The target was a DUF5082 domain-containing protein from Scardovia inopinata.

Target sequence: MNKEYYEQRRDELIHQKNRELEKCTKDSDRIKSDLHRLMEEASLGIDMAQQEIYRTGDRIYQGLLPQGFEADRAEVGISVRRFQDMCDNEVENYRQQVRAVEQRRDDISLSYQKQISNLDERYSCGEKE

Starting minibinder sequence: KRKKEIDIIEEAVEELPKETDDGEDVGYAVNLVRFLESVADRFRSSGKVSDRLAREIVKIVRFPARVVIYRNNRRRRDRRRRRRRR

Modelled complex:
Amino acid sequence: MNKEYYEQRRDELIHQKNRELEKCTKDSDRIKSDLHRLMEEASLGIDMAQQEIYRTGDRIYQGLLPQGFEADRAEVGISVRRFQDMCDNEVENYRQQVRAVEQRRDDISLSYQKQISNLDERYSCGEKE
Amino acid sequence: KRKKEIDIIEEAVEELPKETDDGEDVGYAVNLVRFLESVADRFRSSGKVSDRLAREIVKIVRFPARVVIYRNNRRRRDRRRRRRRR
Repeated sequence: MNKEYYEQRRDELIHQKNRELEKCTKDSDRIKSDLHRLMEEASLGIDMAQQEIYRTGDRIYQGLLPQGFEADRAEVGISVRRFQDMCDNEVENYRQQVRAVEQRRDDISLSYQKQISNLDERYSCGEKE
Repeated sequence: KRKKEIDIIEEAVEELPKETDDGEDVGYAVNLVRFLESVADRFRSSGKVSDRLAREIVKIVRFPARVVIYRNNRRRRDRRRRRRRR
């Protein structure tokens, strides 16, 4: 294997590695953006629902709403907690997807490191193709 | 067959009054529905929005809708009583 052929092959491997790592970074960034929006929107929706629960409690205490709304207020409180639990589970699902993409990125990097090392060893040992 | 999750959420939005003397409370309820629908759409990472999630969203949005309707009806009744000749 002559020097020019070795250098061309090595450059090809580096470019291939960089392209695949860029795909992983792009995927990770997209998943993180979706996770951030889920967390932000869930927090806003839960905060708005909790504010309504508090407002209704105050209005019942002040006599501005009938006492009959107290049972409804308690049921909504249960539903808000259940919704929050489901959101927390989906946040964890997104975090697992991020970890999977990051692991794939590490696996790709390691795989190309081995290929480049094998190429370098063949050239330095005087094996030429 | 079961209703799709989107249909259940849309029914909750349709229960909101279209016109009311207190537009602030209607705007609040509409915004709450919008945020909860957006959250449900993000659950599509699993490929499905469960009936359970939609049911909880419906319960959460129907409560402020009922409060708005009650307050609006009470305000209309109070204005009619003030207009009586006495």

All structures and binding outcomes described here were predicted by computation, and none was measured in an experiment.

## Design 1

L36Y/R66H/Y70F made predicted binding much weaker than for the starting sequence, which remained the working design. Originally, binder L36 in helix 2 lay against target F83. In helix 3, R66 formed a salt bridge with target D72, and Y70 covered target L65, P66 and F69. The variant could not be placed reliably on the target, so the loss could not be traced to one substitution.

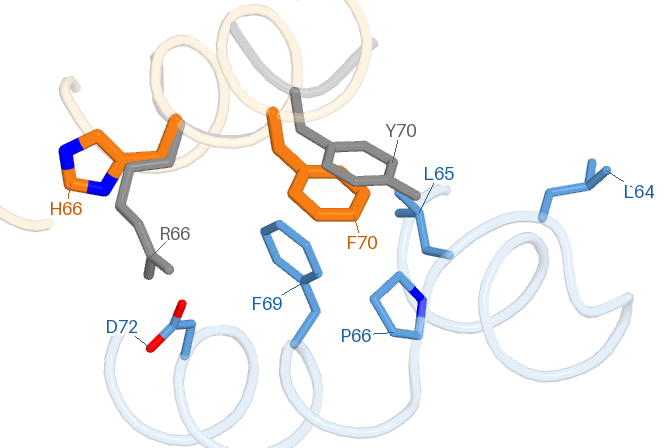
Y70F and R66H near target L65, P66, F69 and D72, with old side chains in gray, new ones in orange and target residues in blue. Dashes in these pictures mark polar contacts in a single prediction; the text counts only contacts that most of the models share.

## Design 2

With F63W/R85G, predicted affinity was far lower. Binder F63 had sat among target E52, T56, D72, R73 and V76, while R85, near the end of helix 3, had no lasting contact. Tryptophan enlarges an aromatic side chain and glycine loosens a helix, but without a dependable model of the complex, the cause remained open.

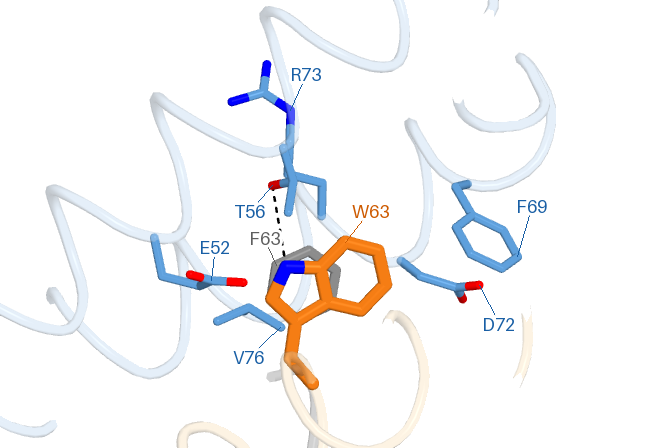
F63W among target E52, T56, F69, D72, R73 and V76.

## Design 3

R42Y/I57G was predicted to weaken binding. Binder R42 had formed salt bridges with target D34 and E41, and I57 had touched target F83. No trustworthy pose emerged. Losing the charge may have mattered, as may placing glycine, which offers no side chain for packing, within helix 3.

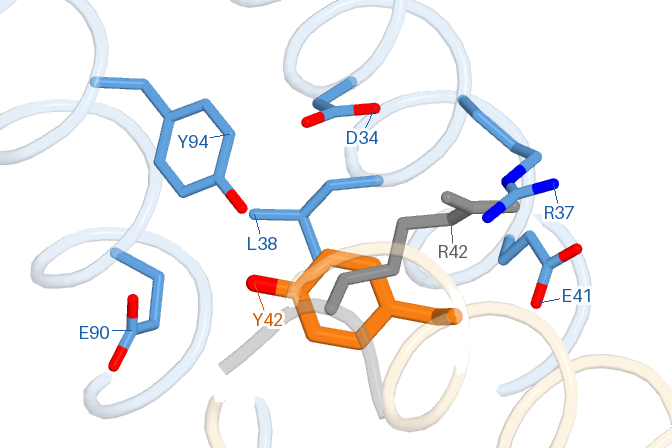
R42Y beside target D34, R37, L38, E41 and Y94.

## Design 4

The R42Q/I60K design was far inferior by the score, and its position on the target was uncertain. Besides removing the charge of binder R42, it replaced I60, which had nestled against target S79, V80 and F83. Burying lysine on that largely nonpolar patch could be costly, although this pair did not separate the two effects.

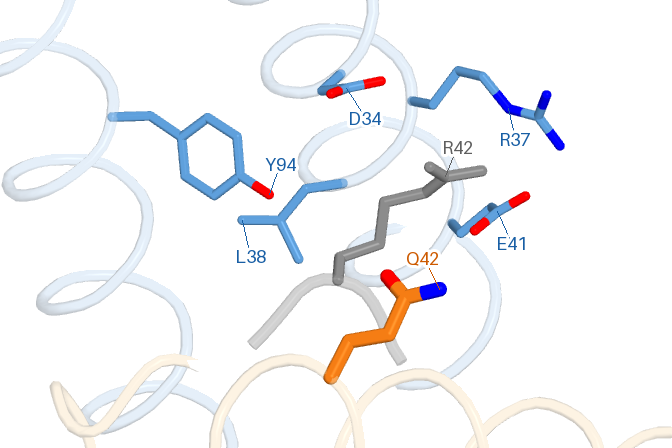
R42Q, laid onto the earlier design's pose, near target D34, R37, L38, E41 and Y94.

## Design 5

Predicted binding was much weaker after F43K/L53V. Binder F43 in helix 2 had contacted target L38, M86, C87 and E90, and L53 in helix 3 had met target F83 and M86. The new complex could not be modelled with confidence. A charge in place of a ring, together with a shorter aliphatic side chain, plausibly eroded the hydrophobic packing around target M86.

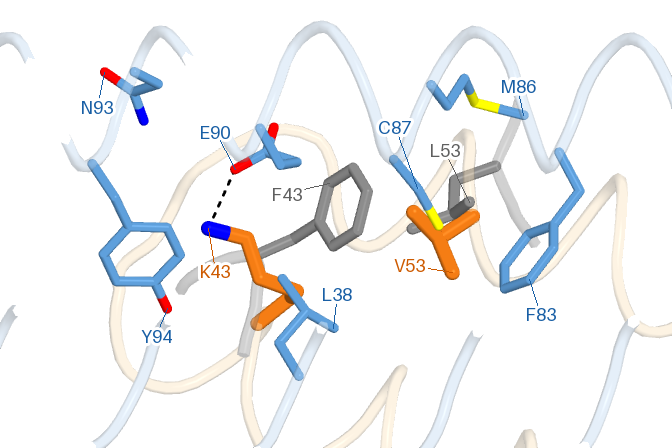
F43K and L53V with target L38, F83, M86, C87 and E90.

## Design 6

P64Y/R74Q was expected to hurt binding. In helix 3, binder P64 had rested on target E52, and R74 had hydrogen-bonded to the backbone of target L64. Tyrosine may have been too bulky, or glutamine too short to reach that loop, but there was no reliable pose to check either idea.

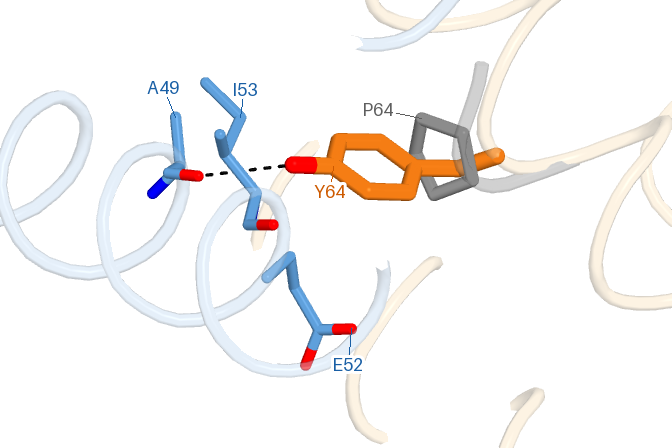
P64Y next to target A49, E52 and I53.

## Design 7

V39I/I57V gave lower predicted affinity. At binder position 39, isoleucine kept the contacts with target E41, A42 and F83 but lost L38, while V57 still reached target F83. Nearby, binder R42 lost its salt bridge to target D34 and its hydrogen bond to target Y94. Even changes of one methyl group apparently could disturb neighbouring contacts.

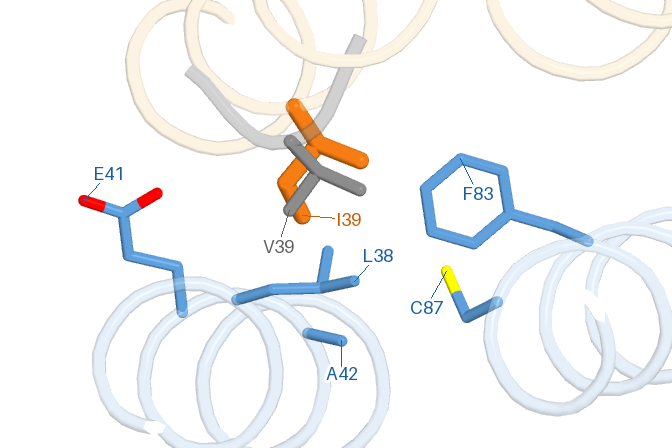
V39I facing target L38, E41, A42 and F83.

## Design 8

L36M/R42Q was predicted to strengthen binding, and this became the working design. Binder M36 kept the contact with target F83 and also reached target G45, where the absence of a side chain presumably left room for flexible methionine.

Binder Q42 gave up the salt bridges to target D34 and E41, but hydrogen-bonded to the backbone of target L38 and no longer held a positive charge beside target R37. Binder K48 also gained a salt bridge with target E90. Either substitution could have supplied the benefit. The result also made I60K the likelier source of trouble in design 4.

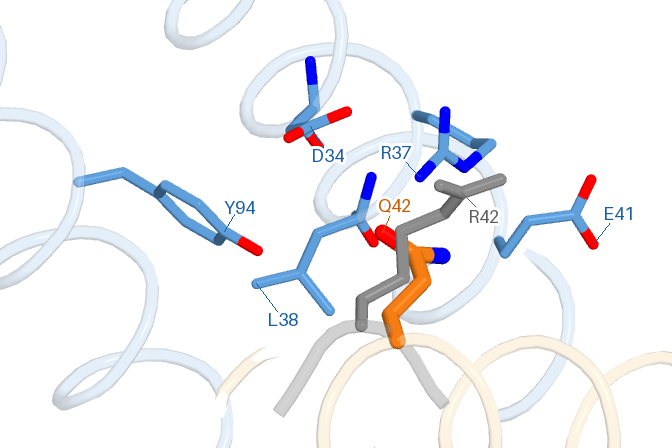
R42Q with target D34, R37, L38, E41 and Y94.

## Design 9

Against the new working design, K48Q/R66Y/R74M was inferior by the score. Binder K48, in a loop, had made a salt bridge with target E90 and a hydrogen bond with target N93, whereas Q48 merely rested against E90. Binder R66 and R74 had only grazed the target in this model. Y66 did no more, and M74 had no steady partner. The lost loop interactions offered the simplest explanation.

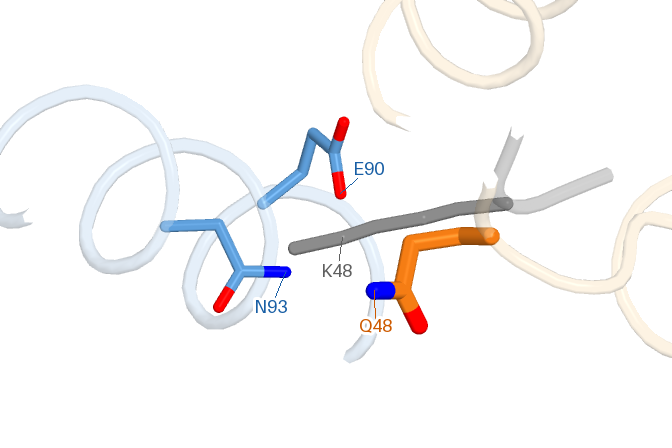
K48Q beside target E90 and N93.

## Design 10

M36L/S38M lowered predicted affinity. Back as leucine, binder residue 36 touched target F83 but no longer G45, and binder F35 lost target G45 too. Binder M38 simply leaned on target E41, as serine had. This suggested that methionine at 36 was useful for covering the glycine, though the reversal was not tested alone.

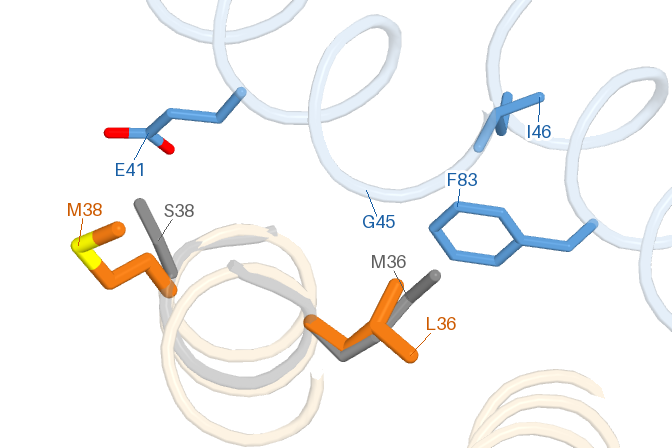
M36L and S38M near target E41, G45, I46 and F83.

## Design 11

V39N/K59E/F63Q was expected to hurt binding severely, and it yielded no credible pose. Binder V39 had fitted against target E41, A42 and F83, K59 had paired with target E75, and F63 had filled the site around target T56 and V76. Polar amides probably replaced the two hydrophobic side chains poorly, and glutamate at 59 may have repelled target E75.

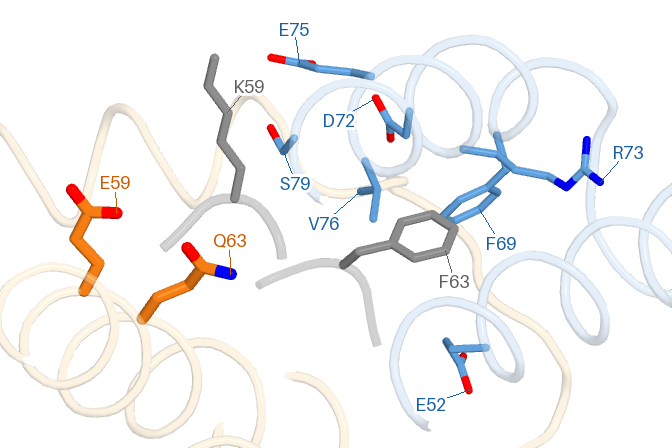
F63Q and K59E, laid onto the earlier design's pose, with target E52, D72, R73, E75, V76 and S79.

## Design 12

Predicted binding was stronger with Y28R/K48R/F63W, and all three were carried into the working design. In helix 2, binder Y28 had lain on target M48 and E52. R28 left M48 but formed a salt bridge with E52, despite approaching the like charges of target R55 and R59. Binder R48 preserved the salt bridge to target E90.

Binder W63 retained most of phenylalanine's contacts, traded target E52 for F69, and hydrogen-bonded to target T56. Its indole NH can donate a bond that phenylalanine cannot. The new polar interactions plausibly contributed, and tryptophan at 63 was evidently acceptable here, whatever had happened in design 2.

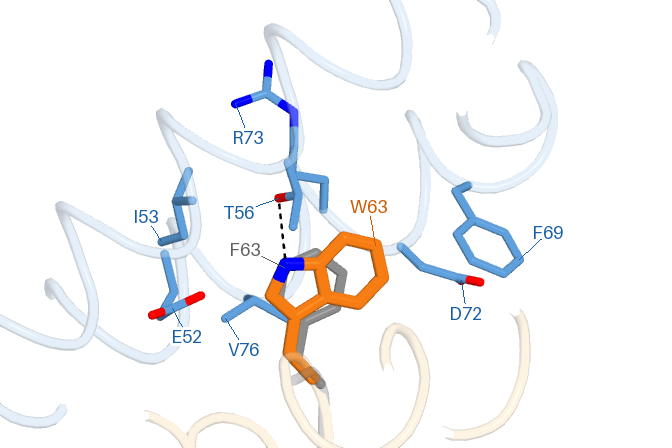
F63W surrounded by target E52, T56, F69, D72, R73 and V76.

## Design 13

For N31E/R66A/R71H, predicted affinity was much lower. Binder N31 had touched target M48, R66 had formed a salt bridge with target D72, and R71 had lain against target L65, close to target R59. The variant had no dependable placement. Alanine could not have kept the salt bridge, and a charge beside target M48 may have added to the cost.

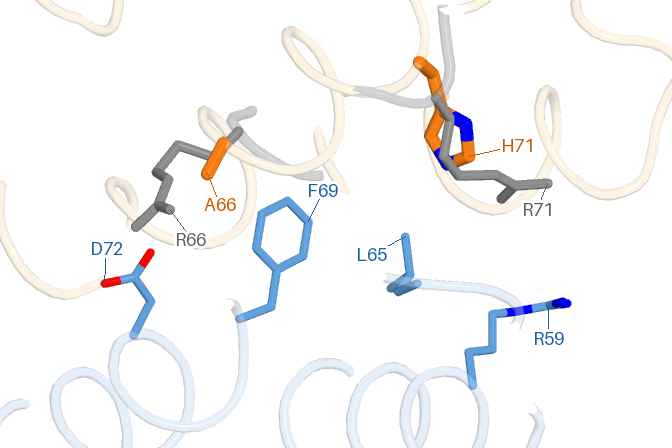
R71H and R66A near target R59, L65, F69 and D72.

## Design 14

S38K/R71Q was superior by the score and became the working design. Binder Q71 stayed against target L65 and hydrogen-bonded to target R59, where arginine had brought two positive charges together. Binder K38 settled against target E41, which serine had only brushed. Turning a repulsion into a hydrogen bond seemed a likely benefit, although the two substitutions arrived together.

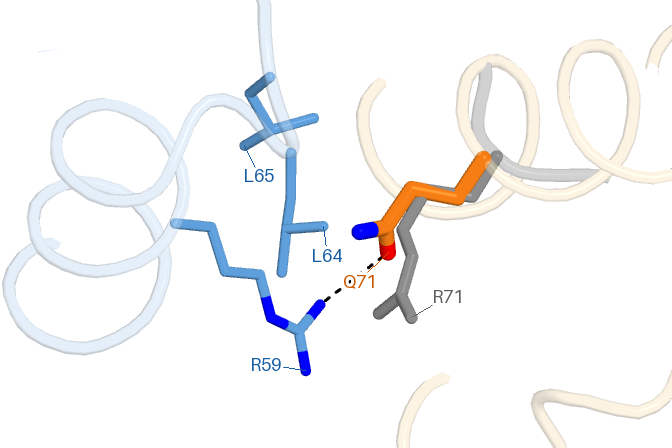
R71Q alongside target R59, L64 and L65.

## Design 15

A29I/R66S was predicted to weaken binding. Binder I29 reached target E52, where alanine had made no steady contact. S66, however, lost arginine's salt bridge with target D72 and scarcely met target F69. Binder Q42 also lost hydrogen bonds to target D34 and Y94. These losses apparently outweighed the gains, which included a salt bridge from binder K38 to target E41.

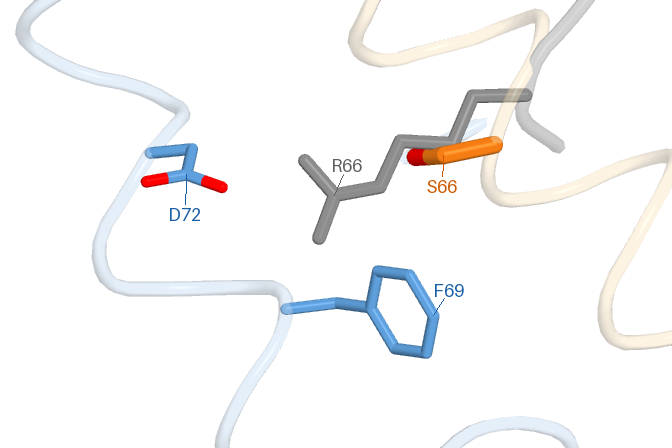
R66S opposite target F69 and D72.

## Design 16

K38A/R83G left predicted binding essentially unchanged, and the working design was kept. Binder A38 touched target E41 as lysine had, and binder position 83, near the end of helix 3, had no stable contact either way. Lysine at 38 therefore seemed dispensable, pointing to R71Q as the more useful part of design 14.

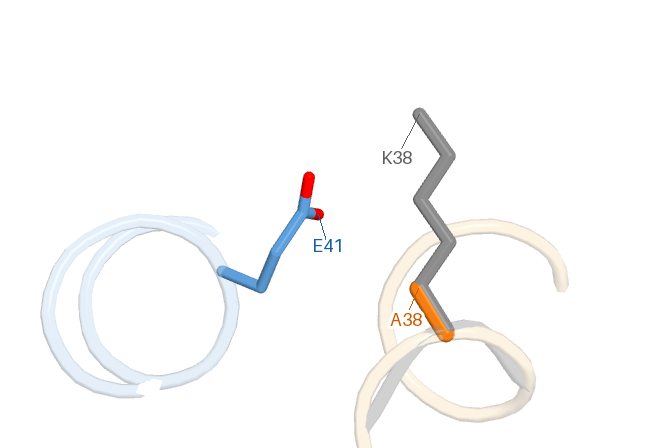
K38A next to target E41.

## Design 17

Predicted binding was weaker with D51K/L53M. Binder position 51 had no persistent contact before or after, and M53 met target F83 and M86 just as leucine had. Among small shifts elsewhere, binder Q42 lost its hydrogen bond to target Y94. The contacts did not clearly explain the result.

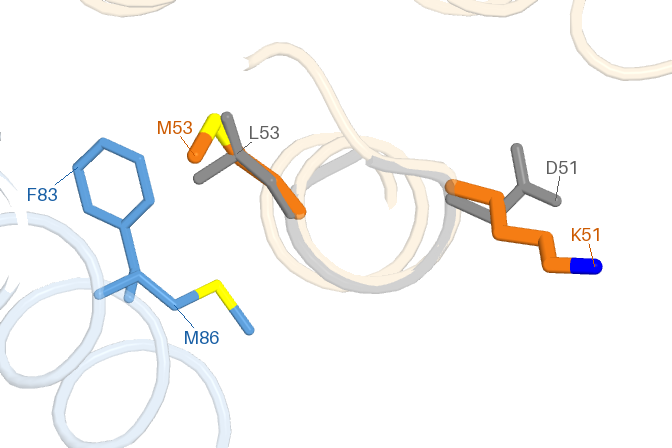
L53M and D51K with target F83 and M86.

## Design 18

D25P/R52P/L53M was far inferior by the score. Binder P25 lost aspartate's salt bridge with target R59, and P52 only skimmed target M86, on which arginine had rested. M53 still contacted target F83 and M86. Proline lacks a backbone NH for helical hydrogen bonding, so the substitutions may also have disturbed helices 2 and 3.

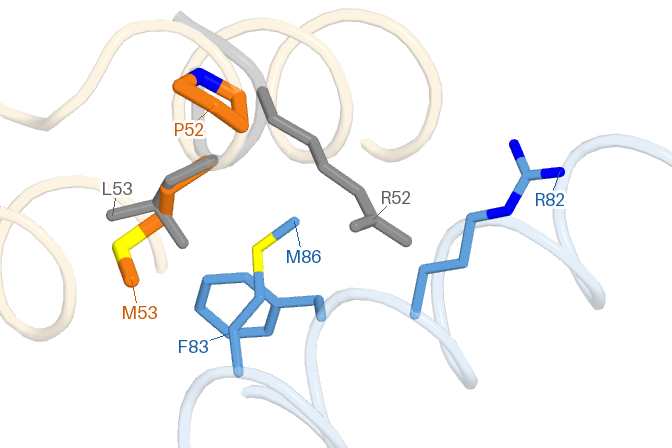
L53M and R52P near target R82, F83 and M86.

## Design 19

L53M/R66S sharply lowered predicted affinity. Binder M53 again kept target F83 and M86 as partners, whereas S66 lost both the packing against target F69 and the salt bridge with target D72. Together with design 15, this suggested that R66 mattered, though methionine may also have fitted less well than leucine.

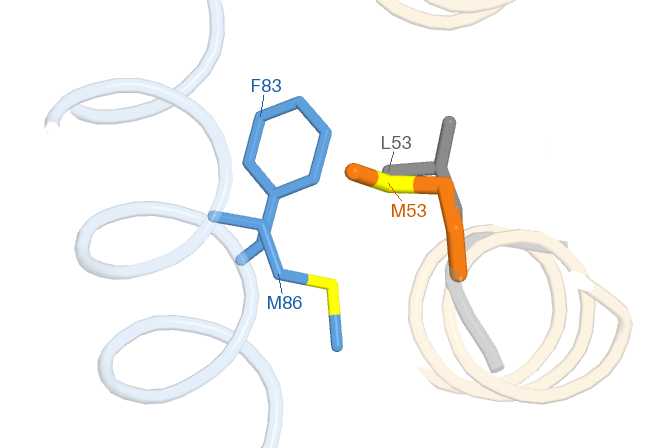
L53M against target F83 and M86.

## The resulting binder

Design 14 was the best overall, with predicted binding far stronger than at the start. It carried Y28R/L36M/S38K/R42Q/K48R/F63W/R71Q.

Final sequence: KRKKEIDIIEEAVEELPKETDDGEDVGRAVNLVRFMEKVADQFRSSGRVSDRLAREIVKIVRWPARVVIYQNNRRRRDRRRRRRRR

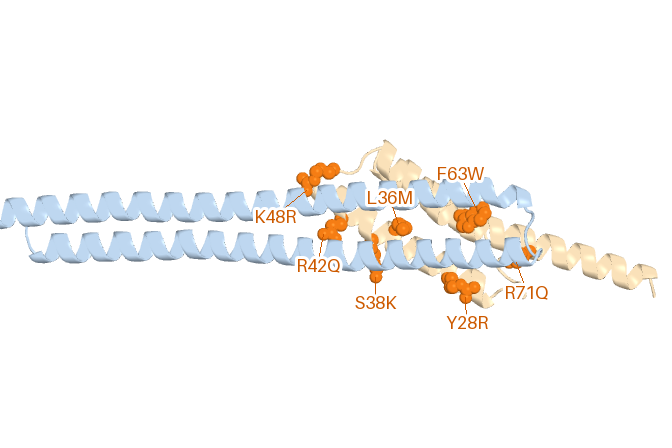
The whole final complex, with the target in pale blue, the binder in pale orange and side chains that differ from the start as orange spheres.

## What the predictions favored

The predictions favored a hydrophobic centre shared between binder helices 2 and 3. M36, V39, L53, I57 and I60 gathered around target F83, with M36 also covering target G45 and F43 lying against target C87 and E90. Farther along, binder position 63 suited a large aromatic side chain, and tryptophan there added a hydrogen bond to target T56.

Around this centre, the preferred side chains complemented nearby charges. Binder R28, R48, K59 and R66 paired with target E52, E90, E75 and D72, respectively, and binder D25 paired with target R59. Neutral glutamine suited binder positions 42 and 71, where arginine had sat close to target R37 and R59. Binder position 38 accepted either lysine or alanine.

Because substitutions always came in groups, these preferences remained inferences. On that evidence, the predictions favored keeping charged or strongly polar residues out of binder positions 39, 43, 60 and 63, avoiding new glycine or proline in the contacting stretches of the helices, and preserving both leucine at 53 and the long, positive side chain at 66.